Researcher: The target is nicotinate ribosyltransferase, with this sequence: MSDQVFIGHDYFNAWYVDGALKESAKPDYLNIETLMTVFPDADVYWMDDDMYDELLNGDDYPVDLRDVPLDRMRKIQ

The starting binder is this nanobody: QVQLVESGGRLVQTGGSLRLSCAASGDIFSINIMGWFRQAPGKEREFVAAIFISVDSIYYADSVAGRFTISRDNAKNTVALQMNSLKPEDTAIYYCAADVRDSSGRNSLYWGQGTQVTVSS

Predicted starting complex, target first:
Amino acid sequence: MSDQVFIGHDYFNAWYVDGALKESAKPDYLNIETLMTVFPDADVYWMDDDMYDELLNGDDYPVDLRDVPLDRMRKIQ
Amino acid sequence: QVQLVESGGRLVQTGGSLRLSCAASGDIFSINIMGWFRQAPGKEREFVAAIFISVDSIYYADSVAGRFTISRDNAKNTVALQMNSLKPEDTAIYYCAADVRDSSGRNSLYWGQGTQVTVSS
């Protein structure tokens, strides 16, 4: 089974599969609530505005999940 | 309201092929995700394949990768599942699901009634 991790934020969400970024998009296109329903076993994290600014600093989501500080985020699933 | 209608389920032999189709109709502004789930007797419903249309991405469950292909049909709001190298373990009711944005701008997840696929030895 592929390991899936979703990261949610108000501006851009991210979808990681087996530790690699598969997609990032605005919530209307990559909706976290729908993803939680489709993949109920996936881990889902939420990033507040301060962390979004700190982590991305105006850049895209990291390609490698190991560069995302998941331990600092709120796990919602 | 949105309706999803699956078709194509039938009895096939091990090693055979089958193509399922799903058509969405009703109050559809856009579809963000369209895909397939299945449920075998006595088991939980499991994910099979999906097209994440708005981000042009496709994902398969490990158990079907390389054997099944999901695609959009020629008709708008239609998805197909080509199933090759079928095994008895693929026997299940196959459900279509779609994340649909309606005319009010609200997104909702809709499910079809299912189509039976039976793979015999």
């Amino acid at each position: 089974m592929s390991d899936q991790v979703f990261i949610g934020h108000d501006y851009f969400n991210a979808w990681y599969v087996d530790g690699a970024l598969k997609e990032s998009a605005k919530p209307d296109y990559l909706n976290i609530e729908t993803l939680m329903t489709v993949f109920p076993d996936a881990d889902v994290y939420w990033m507040d505005d301060d962390m979004y600014d700190e982590l991305l600093n105006g850049d895209d989501y990291p390609v490698d999940l190991r560069d995302v500080p998941l331990d600092r985020m709120r796990k919602i699933q | 309201q949105v309706q999803l209608v699956e078709s194509g389920g039938r009895l096939v032999q091990t090693g055979g092929s089958l193509r399922l189709s799903c058509a969405a109709s009703g109050d559809i502004f856009s579809i963000n995700i369209m895909g397939w789930f299945r449920q075998a007797p006595g088991k939980e419903r499991e994910f099979v394949a999906a097209i994440f249309i708005s981000v042009d991405s496709i994902y398969y469950a490990d158990s079907v990768a390389g054997r099944f292909t999901i695609s959009r049909d020629n008709a708008k709001n239609t998805v197909a599942l080509q199933m090759n190298s079928l095994k008895p373990e693929d026997t299940a009711i196959y459900y279509c699901a779609a994340d649909v944005r309606d005319s009010s701008g609200r997104n909702s997840l809709y499910w079809g009634q299912g189509t039976q696929v039976t793979v015999s030895s």

Modeller: Every structure and outcome here reflects a computed view of the interface, not a laboratory measurement.

Researcher: Numbering sequentially along each chain, take F52M and Y59W in the binder's CDR2 loop. Does this pair impair binding?

Modeller: No, predicted binding stays about the same. Neither the starting nanobody nor this mutant can be placed reliably on the target, so there are no contacts to compare. The template, meaning the best design so far, remains the starting sequence.

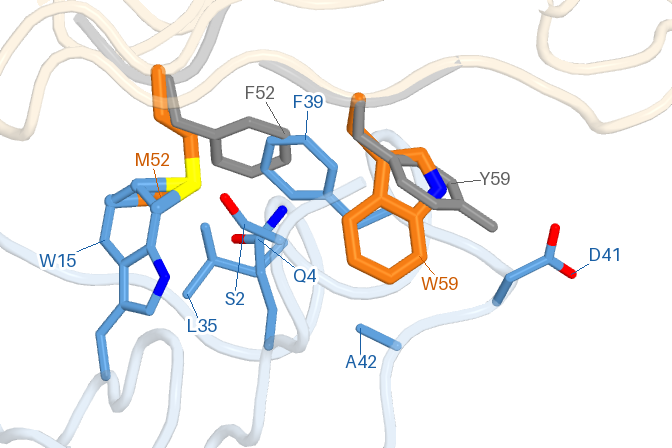
Y59W and F52M near target Q4, W15, L35 and F39, with the old binder laid onto the new pose, old side chains in gray, new ones in orange and target residues in blue. Each close-up shows one of several predicted models, with close polar atoms joined by dashes; the text follows the consensus of the predictions, so the two can differ.

Researcher: Do V55A and I58W in CDR2, with D99V in CDR3, sacrifice binding strength?

Modeller: Yes, predicted strength drops. The mutant trims one side chain, adds a bulky ring and removes a negative charge, but its position on the target is uncertain, so contacts cannot explain the loss.

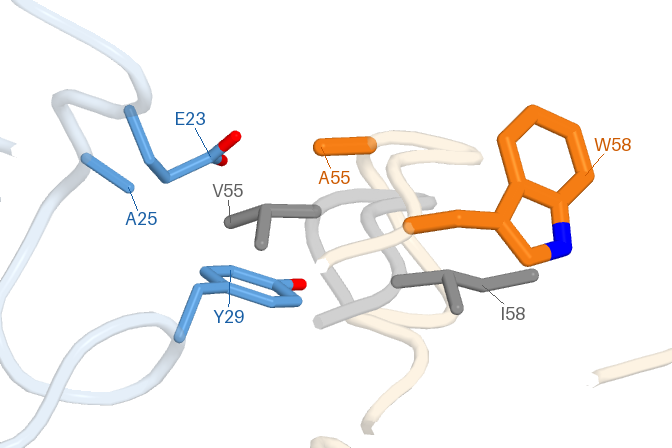
V55A and I58W, shown with target E23, A25 and Y29.

Researcher: Predict the consequence of F52H, S57K and Y59W for target engagement.

Modeller: Probably weaker engagement. CDR2 receives a more polar ring at 52, a positive charge at 57 and a larger ring at 59. There is still no dependable binding arrangement, and no single replacement can be blamed.

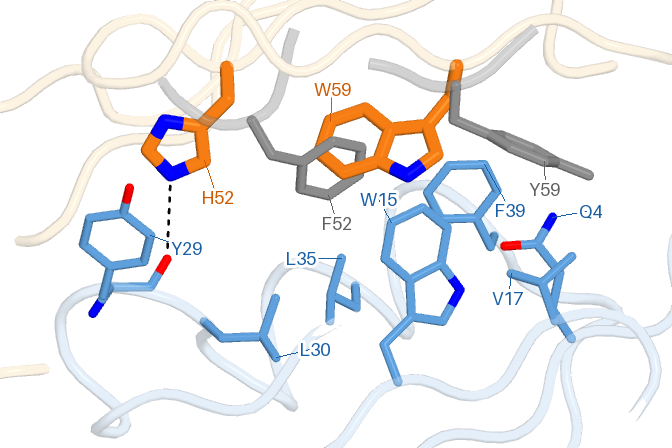
Y59W and F52H, shown with target Q4, W15, L35 and F39.

Researcher: Do I58T and Y59L make the binder stickier?

Modeller: No, it is predicted to be about equally sticky. Making 58 smaller and polar while exchanging the ring at 59 for a branched hydrocarbon leaves the docking unresolved.

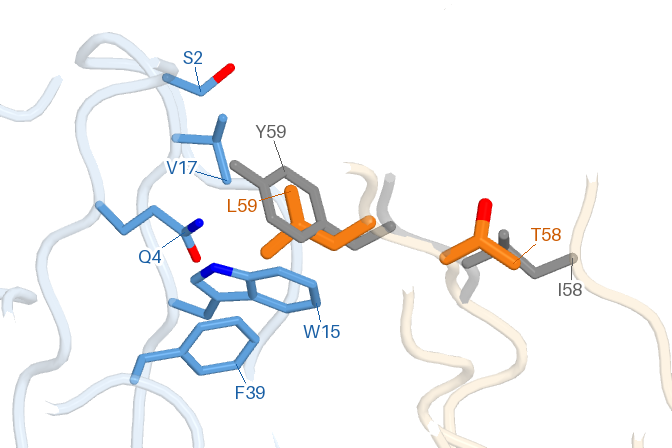
Y59L and I58T near target Q4, W15, V17 and F39.

Researcher: Does S57M with Y59S impair binding?

Modeller: No, modelled binding is essentially unchanged. Position 57 gains a flexible hydrophobic chain and 59 loses its ring, again without a trustworthy placement. The starting sequence stays as the template.

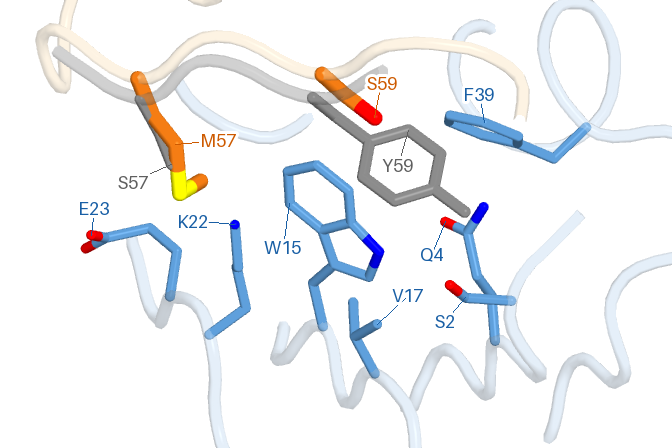
Y59S and S57M, shown with target W15, K22, E23 and F39.

Researcher: Do S54R and S57I, both in CDR2, sacrifice binding strength?

Modeller: No, predicted strength improves, and the nanobody now takes up a well-defined position. Binder R54 lies against target Y29 and hydrogen-bonds to it, while binder I57 nestles against target W15, K22 and E23. Arginine offers an aromatic neighbour both a flat surface and hydrogen-bond donors, and isoleucine can cover a tryptophan ring and the carbon stems of charged residues. The serines were plausibly too small for these roles, though the two contributions cannot be separated. This mutant becomes the template.

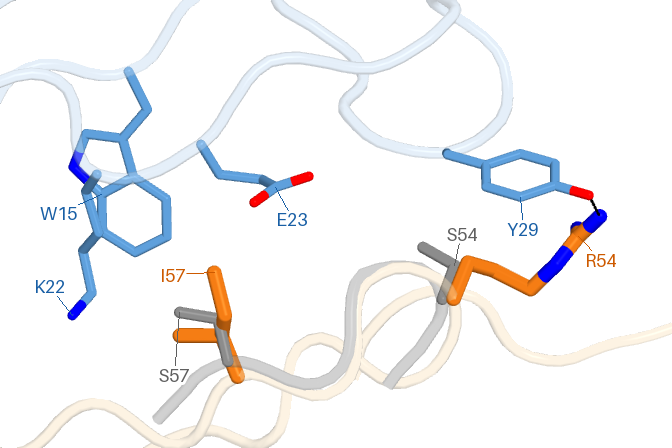
S57I and S54R beside target W15, K22, E23 and Y29.

Researcher: What do you predict for engagement with R54T and Y59G, plus L109Y in CDR3?

Modeller: Probably far weaker engagement. In the template, R54 bonds to target Y29, and L109 rests on target T37. Binder Y59 hydrogen-bonds to target Q4 and lies against target W15 and F39. With all three changed, the defined arrangement disappears. Lost CDR2 surface or crowding at 109 could be responsible, and none of these replacements is kept.

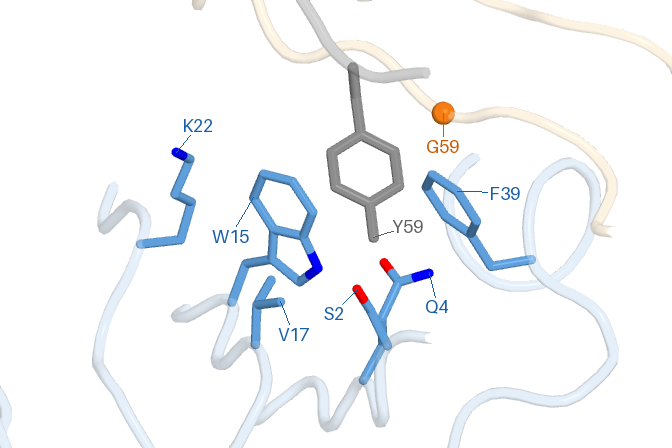
Y59G, shown with target Q4, W15 and F39.

Researcher: Do V55P and Y59R make the binder stickier?

Modeller: No, it is expected to be less sticky. The template's V55 touches target E23, and its Y59 spans target Q4, W15 and F39, whereas the mutant cannot be positioned with confidence. Proline restricts the backbone and may distort CDR2, but this pair does not isolate that effect.

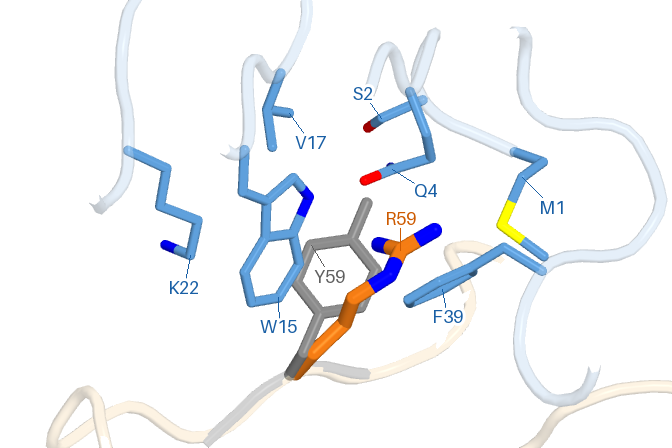
Y59R near target Q4, W15 and F39, with the mutant laid onto the earlier design's pose.

Researcher: Does combining I33M in CDR1, Y59R in CDR2 and N107Q in CDR3 impair binding?

Modeller: No, it improves predicted binding. Binder N107 only grazes target D28 and N31, while Q107, one carbon longer, hydrogen-bonds to the backbone of D28. Binder R59 keeps tyrosine's hydrogen bond to target Q4 and its contact with target W15 and F39. Binder M33 brushes target T34, as isoleucine does, and also target V38. Elsewhere, binder D62 loses a hydrogen bond to the backbone of target S2. Glutamine's reach is one possible source of the gain, but the credit belongs to the set, and all three enter the template.

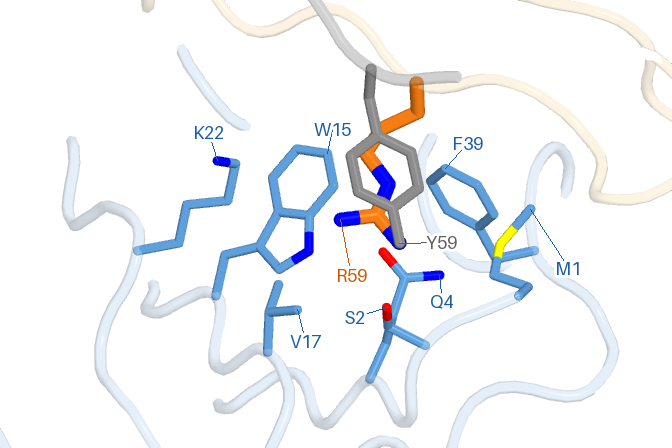
Y59R, shown with target S2, Q4, W15 and F39.

Researcher: Does V55P on its own sacrifice binding strength?

Modeller: Yes, computed strength falls. P55 keeps valine's contact with target E23 and adds target W15, and there are other gains, such as binder F52 meeting target V38. However, binder I57 leaves target E23, binder F47 leaves target F39, and binder R59 loses its hydrogen bond to target Q4. I infer that the rigid proline shifts how the surrounding residues sit. Valine stays.

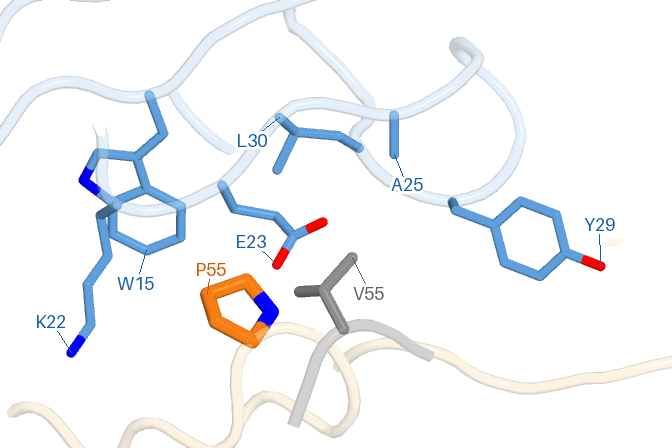
V55P among target W15, E23, Y29 and L30.

Researcher: Predict the consequence for engagement of N32E in CDR1 together with V55P.

Modeller: Probably much weaker engagement, with no reliable placement. The template's N32 hydrogen-bonds to the backbone of target D28. Glutamate lacks asparagine's amide donor and brings a negative charge toward that aspartate, which may compound the cost of proline beside target E23.

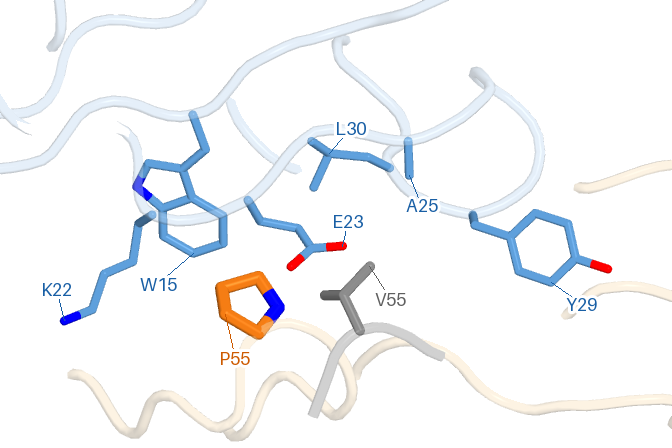
V55P, shown with target K22, E23, A25 and Y29.

Researcher: Do D99Q and R101Y in CDR3 make the binder stickier?

Modeller: No, it is predicted to be far less sticky. In the template, D99 sits against the target's helical T34 and hydrogen-bonds to it, while R101 skims target D28. The mutant has no settled position. Aspartate may suit the threonine hydroxyl, and arginine the nearby acid, but either loss could dominate.

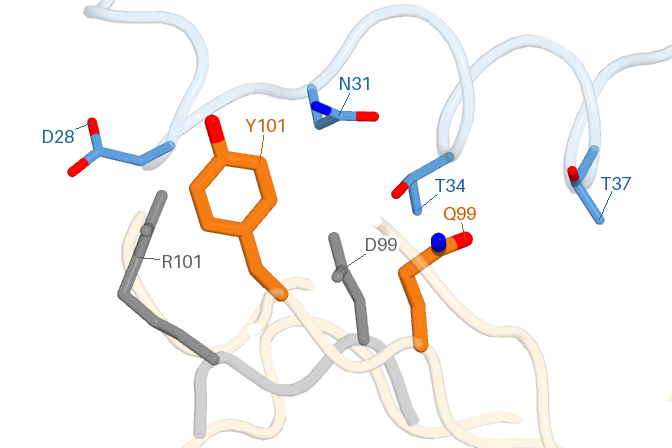
D99Q and R101Y near target D28, N31, T34 and T37.

Researcher: Does R59T impair binding?

Modeller: No, modelled binding improves. The shorter threonine gives up arginine's hydrogen bond to target Q4 and only faintly contacts target W15 and F39, and binder F47 and F52 also part from target F39. In exchange, binder M33 settles onto target T34, binder F37 onto target T37 and binder V55 onto target L30. Less bulk at 59 seems to let the nanobody lean toward the target's helix and the loop before it. A residue can thus make fewer contacts itself yet serve the whole interface better. T59 joins the template.

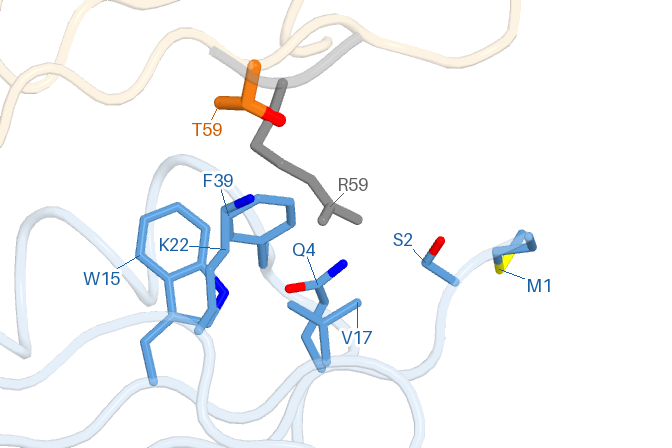
R59T, shown with target Q4, W15 and F39.

Researcher: With T59 in place, does V55P sacrifice binding strength?

Modeller: Yes, and the predicted loss is large. Binder V55 now fits against target E23, Y29 and L30. Proline keeps E23 but exchanges the two loop residues for target W15 and K22. Binder I57 loses target E23, and binder Q107 loses its bond to the backbone of target D28. New contacts from binder F52 to target V38 and F39 do not compensate. Proline may cost more here because valine is doing more in this template.

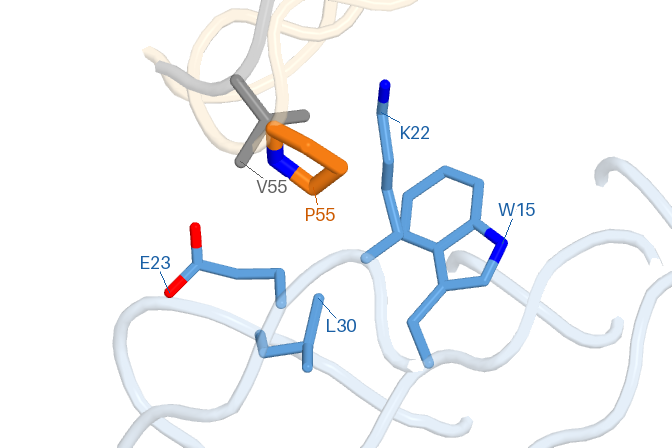
V55P near target W15, K22, E23 and L30, with the old binder laid onto the new pose.

Researcher: What do you predict for engagement with F52Y, D99I and R101H?

Modeller: Probably far weaker engagement, and the docking becomes uncertain. The template's F52 lies against target W15 and L35, a hydrophobic spot where an added hydroxyl may be unwelcome. Isoleucine cannot reproduce the side-chain hydrogen bonding of binder D99 at target T34. Histidine, shorter and mostly neutral, is a poor stand-in for binder R101, which now forms a salt bridge with target D28. Any of these might explain the drop.

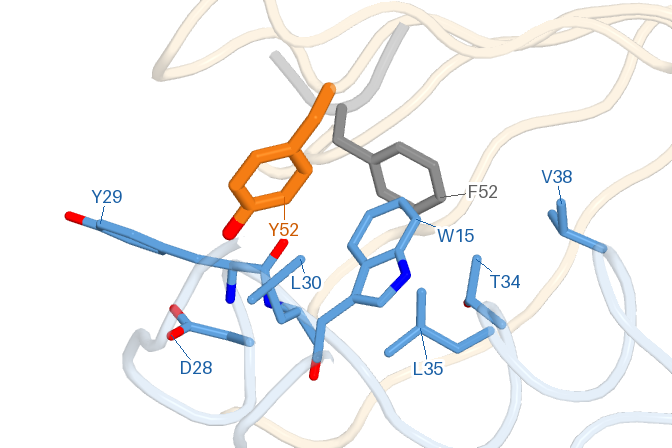
F52Y near target W15, L30, L35 and V38, with the mutant laid onto the earlier design's pose.

Researcher: Does T59R, with D102T in CDR3, make the binder stickier?

Modeller: No, less sticky in the prediction. Binder position 102 makes no lasting target contact with either side chain. R59 recovers its hydrogen bond to target Q4 and its closer fit to target W15 and F39. Binder F47 and F52 return to target F39, and binder D62 bonds to the backbone of target M1. Meanwhile, binder M33 leaves target T34, and binder F37 and W111 leave target T37. This largely reverses the earlier shift, suggesting that the helix matters more than the patch around target Q4, although D102T may contribute. The template keeps T59 and D102.

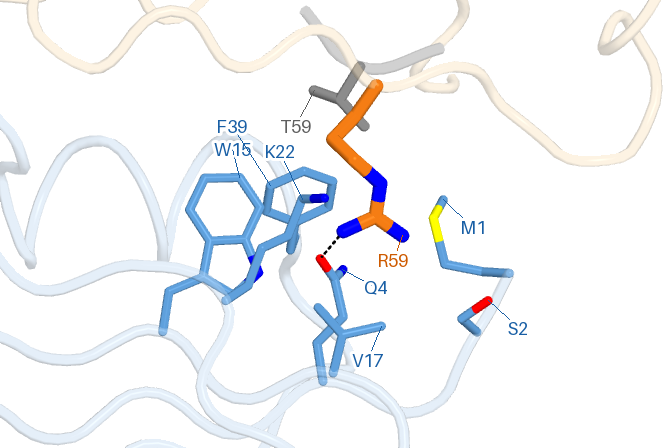
T59R, shown with target M1, Q4, W15 and F39.

Researcher: Do N32F, F52Y and R101Y impair binding?

Modeller: Yes, predicted binding is severely impaired, and no clear arrangement survives. In the template, N32 hydrogen-bonds to the backbone of target D28 and rests against target Y29, while R101 pairs with the charge of D28. The aromatic replacements supply neither the amide nor the positive charge. Tyrosine at 52 also adds polarity where phenylalanine meets target W15 and L35. These are plausible causes, but their shares are unknown.

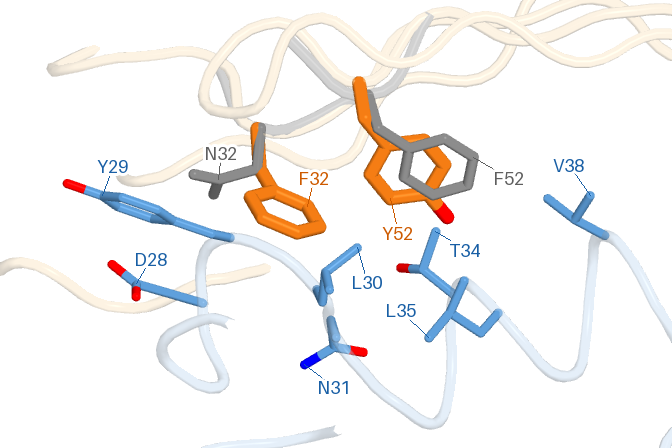
F52Y and N32F near target D28, Y29, L30 and L35, with the mutant laid onto the earlier design's pose.

Researcher: Does L109V in CDR3 sacrifice binding strength?

Modeller: Yes, a great deal of predicted strength is lost. Valine still touches target T37, as leucine does, so the local contact does not explain it. Elsewhere, binder F37 loses target T37 and V38, and binder N32 loses its bond to the backbone of target D28. Binder F52 gains target T34 and V38, and binder R101 gains a hydrogen bond to target N31. Perhaps the shorter side chain reaches the helix only by tilting the binder. Leucine stays.

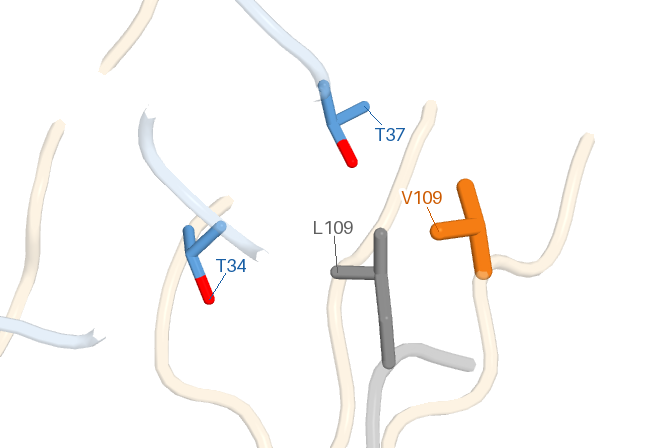
L109V beside target T34 and T37.

Researcher: Which design comes out best overall?

Modeller: The template carrying I33M, S54R, S57I, Y59T and N107Q. It is predicted to bind far better than the starting nanobody, with a confidently modelled interface.

Its sequence is: QVQLVESGGRLVQTGGSLRLSCAASGDIFSINMMGWFRQAPGKEREFVAAIFIRVDIITYADSVAGRFTISRDNAKNTVALQMNSLKPEDTAIYYCAADVRDSSGRQSLYWGQGTQVTVSS

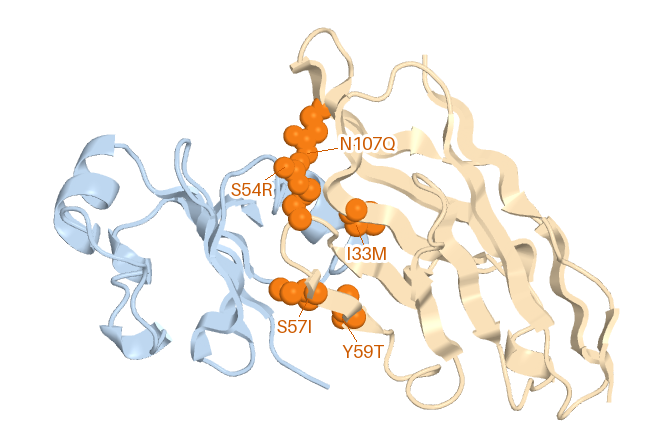
The whole final complex, with the target in pale blue, the binder in pale orange and the side chains that differ from the start as orange spheres.

Researcher: What does this target want from a binder?

Modeller: The predictions favor covering three neighbouring areas. The first is the surface formed by target W15, K22, E23, Y29, L30 and L35. CDR2 meets it with hydrophobic F52, V55 and I57, and with the long R54 lying against target Y29.

The second is target D28, where the predictions favor polar partners: the amides of binder N32 and Q107 for its backbone, and positively charged R101 for its side chain.

The third is the helical face of target T34, T37 and V38. It takes hydrophobic side chains from binder M33 and L109 and from framework F37, F47 and W111, plus a hydrogen bond between binder D99 and target T34. Threonine is favored over arginine at binder position 59, apparently because it allows this closer seating.

The clearest things to avoid in the binder are proline at 55 and shortening leucine 109 to valine, since each lowers predicted binding on its own. Replacing N32, D99 or R101, or putting tyrosine at 52, also looks unfavorable, though that evidence comes only from combined replacements.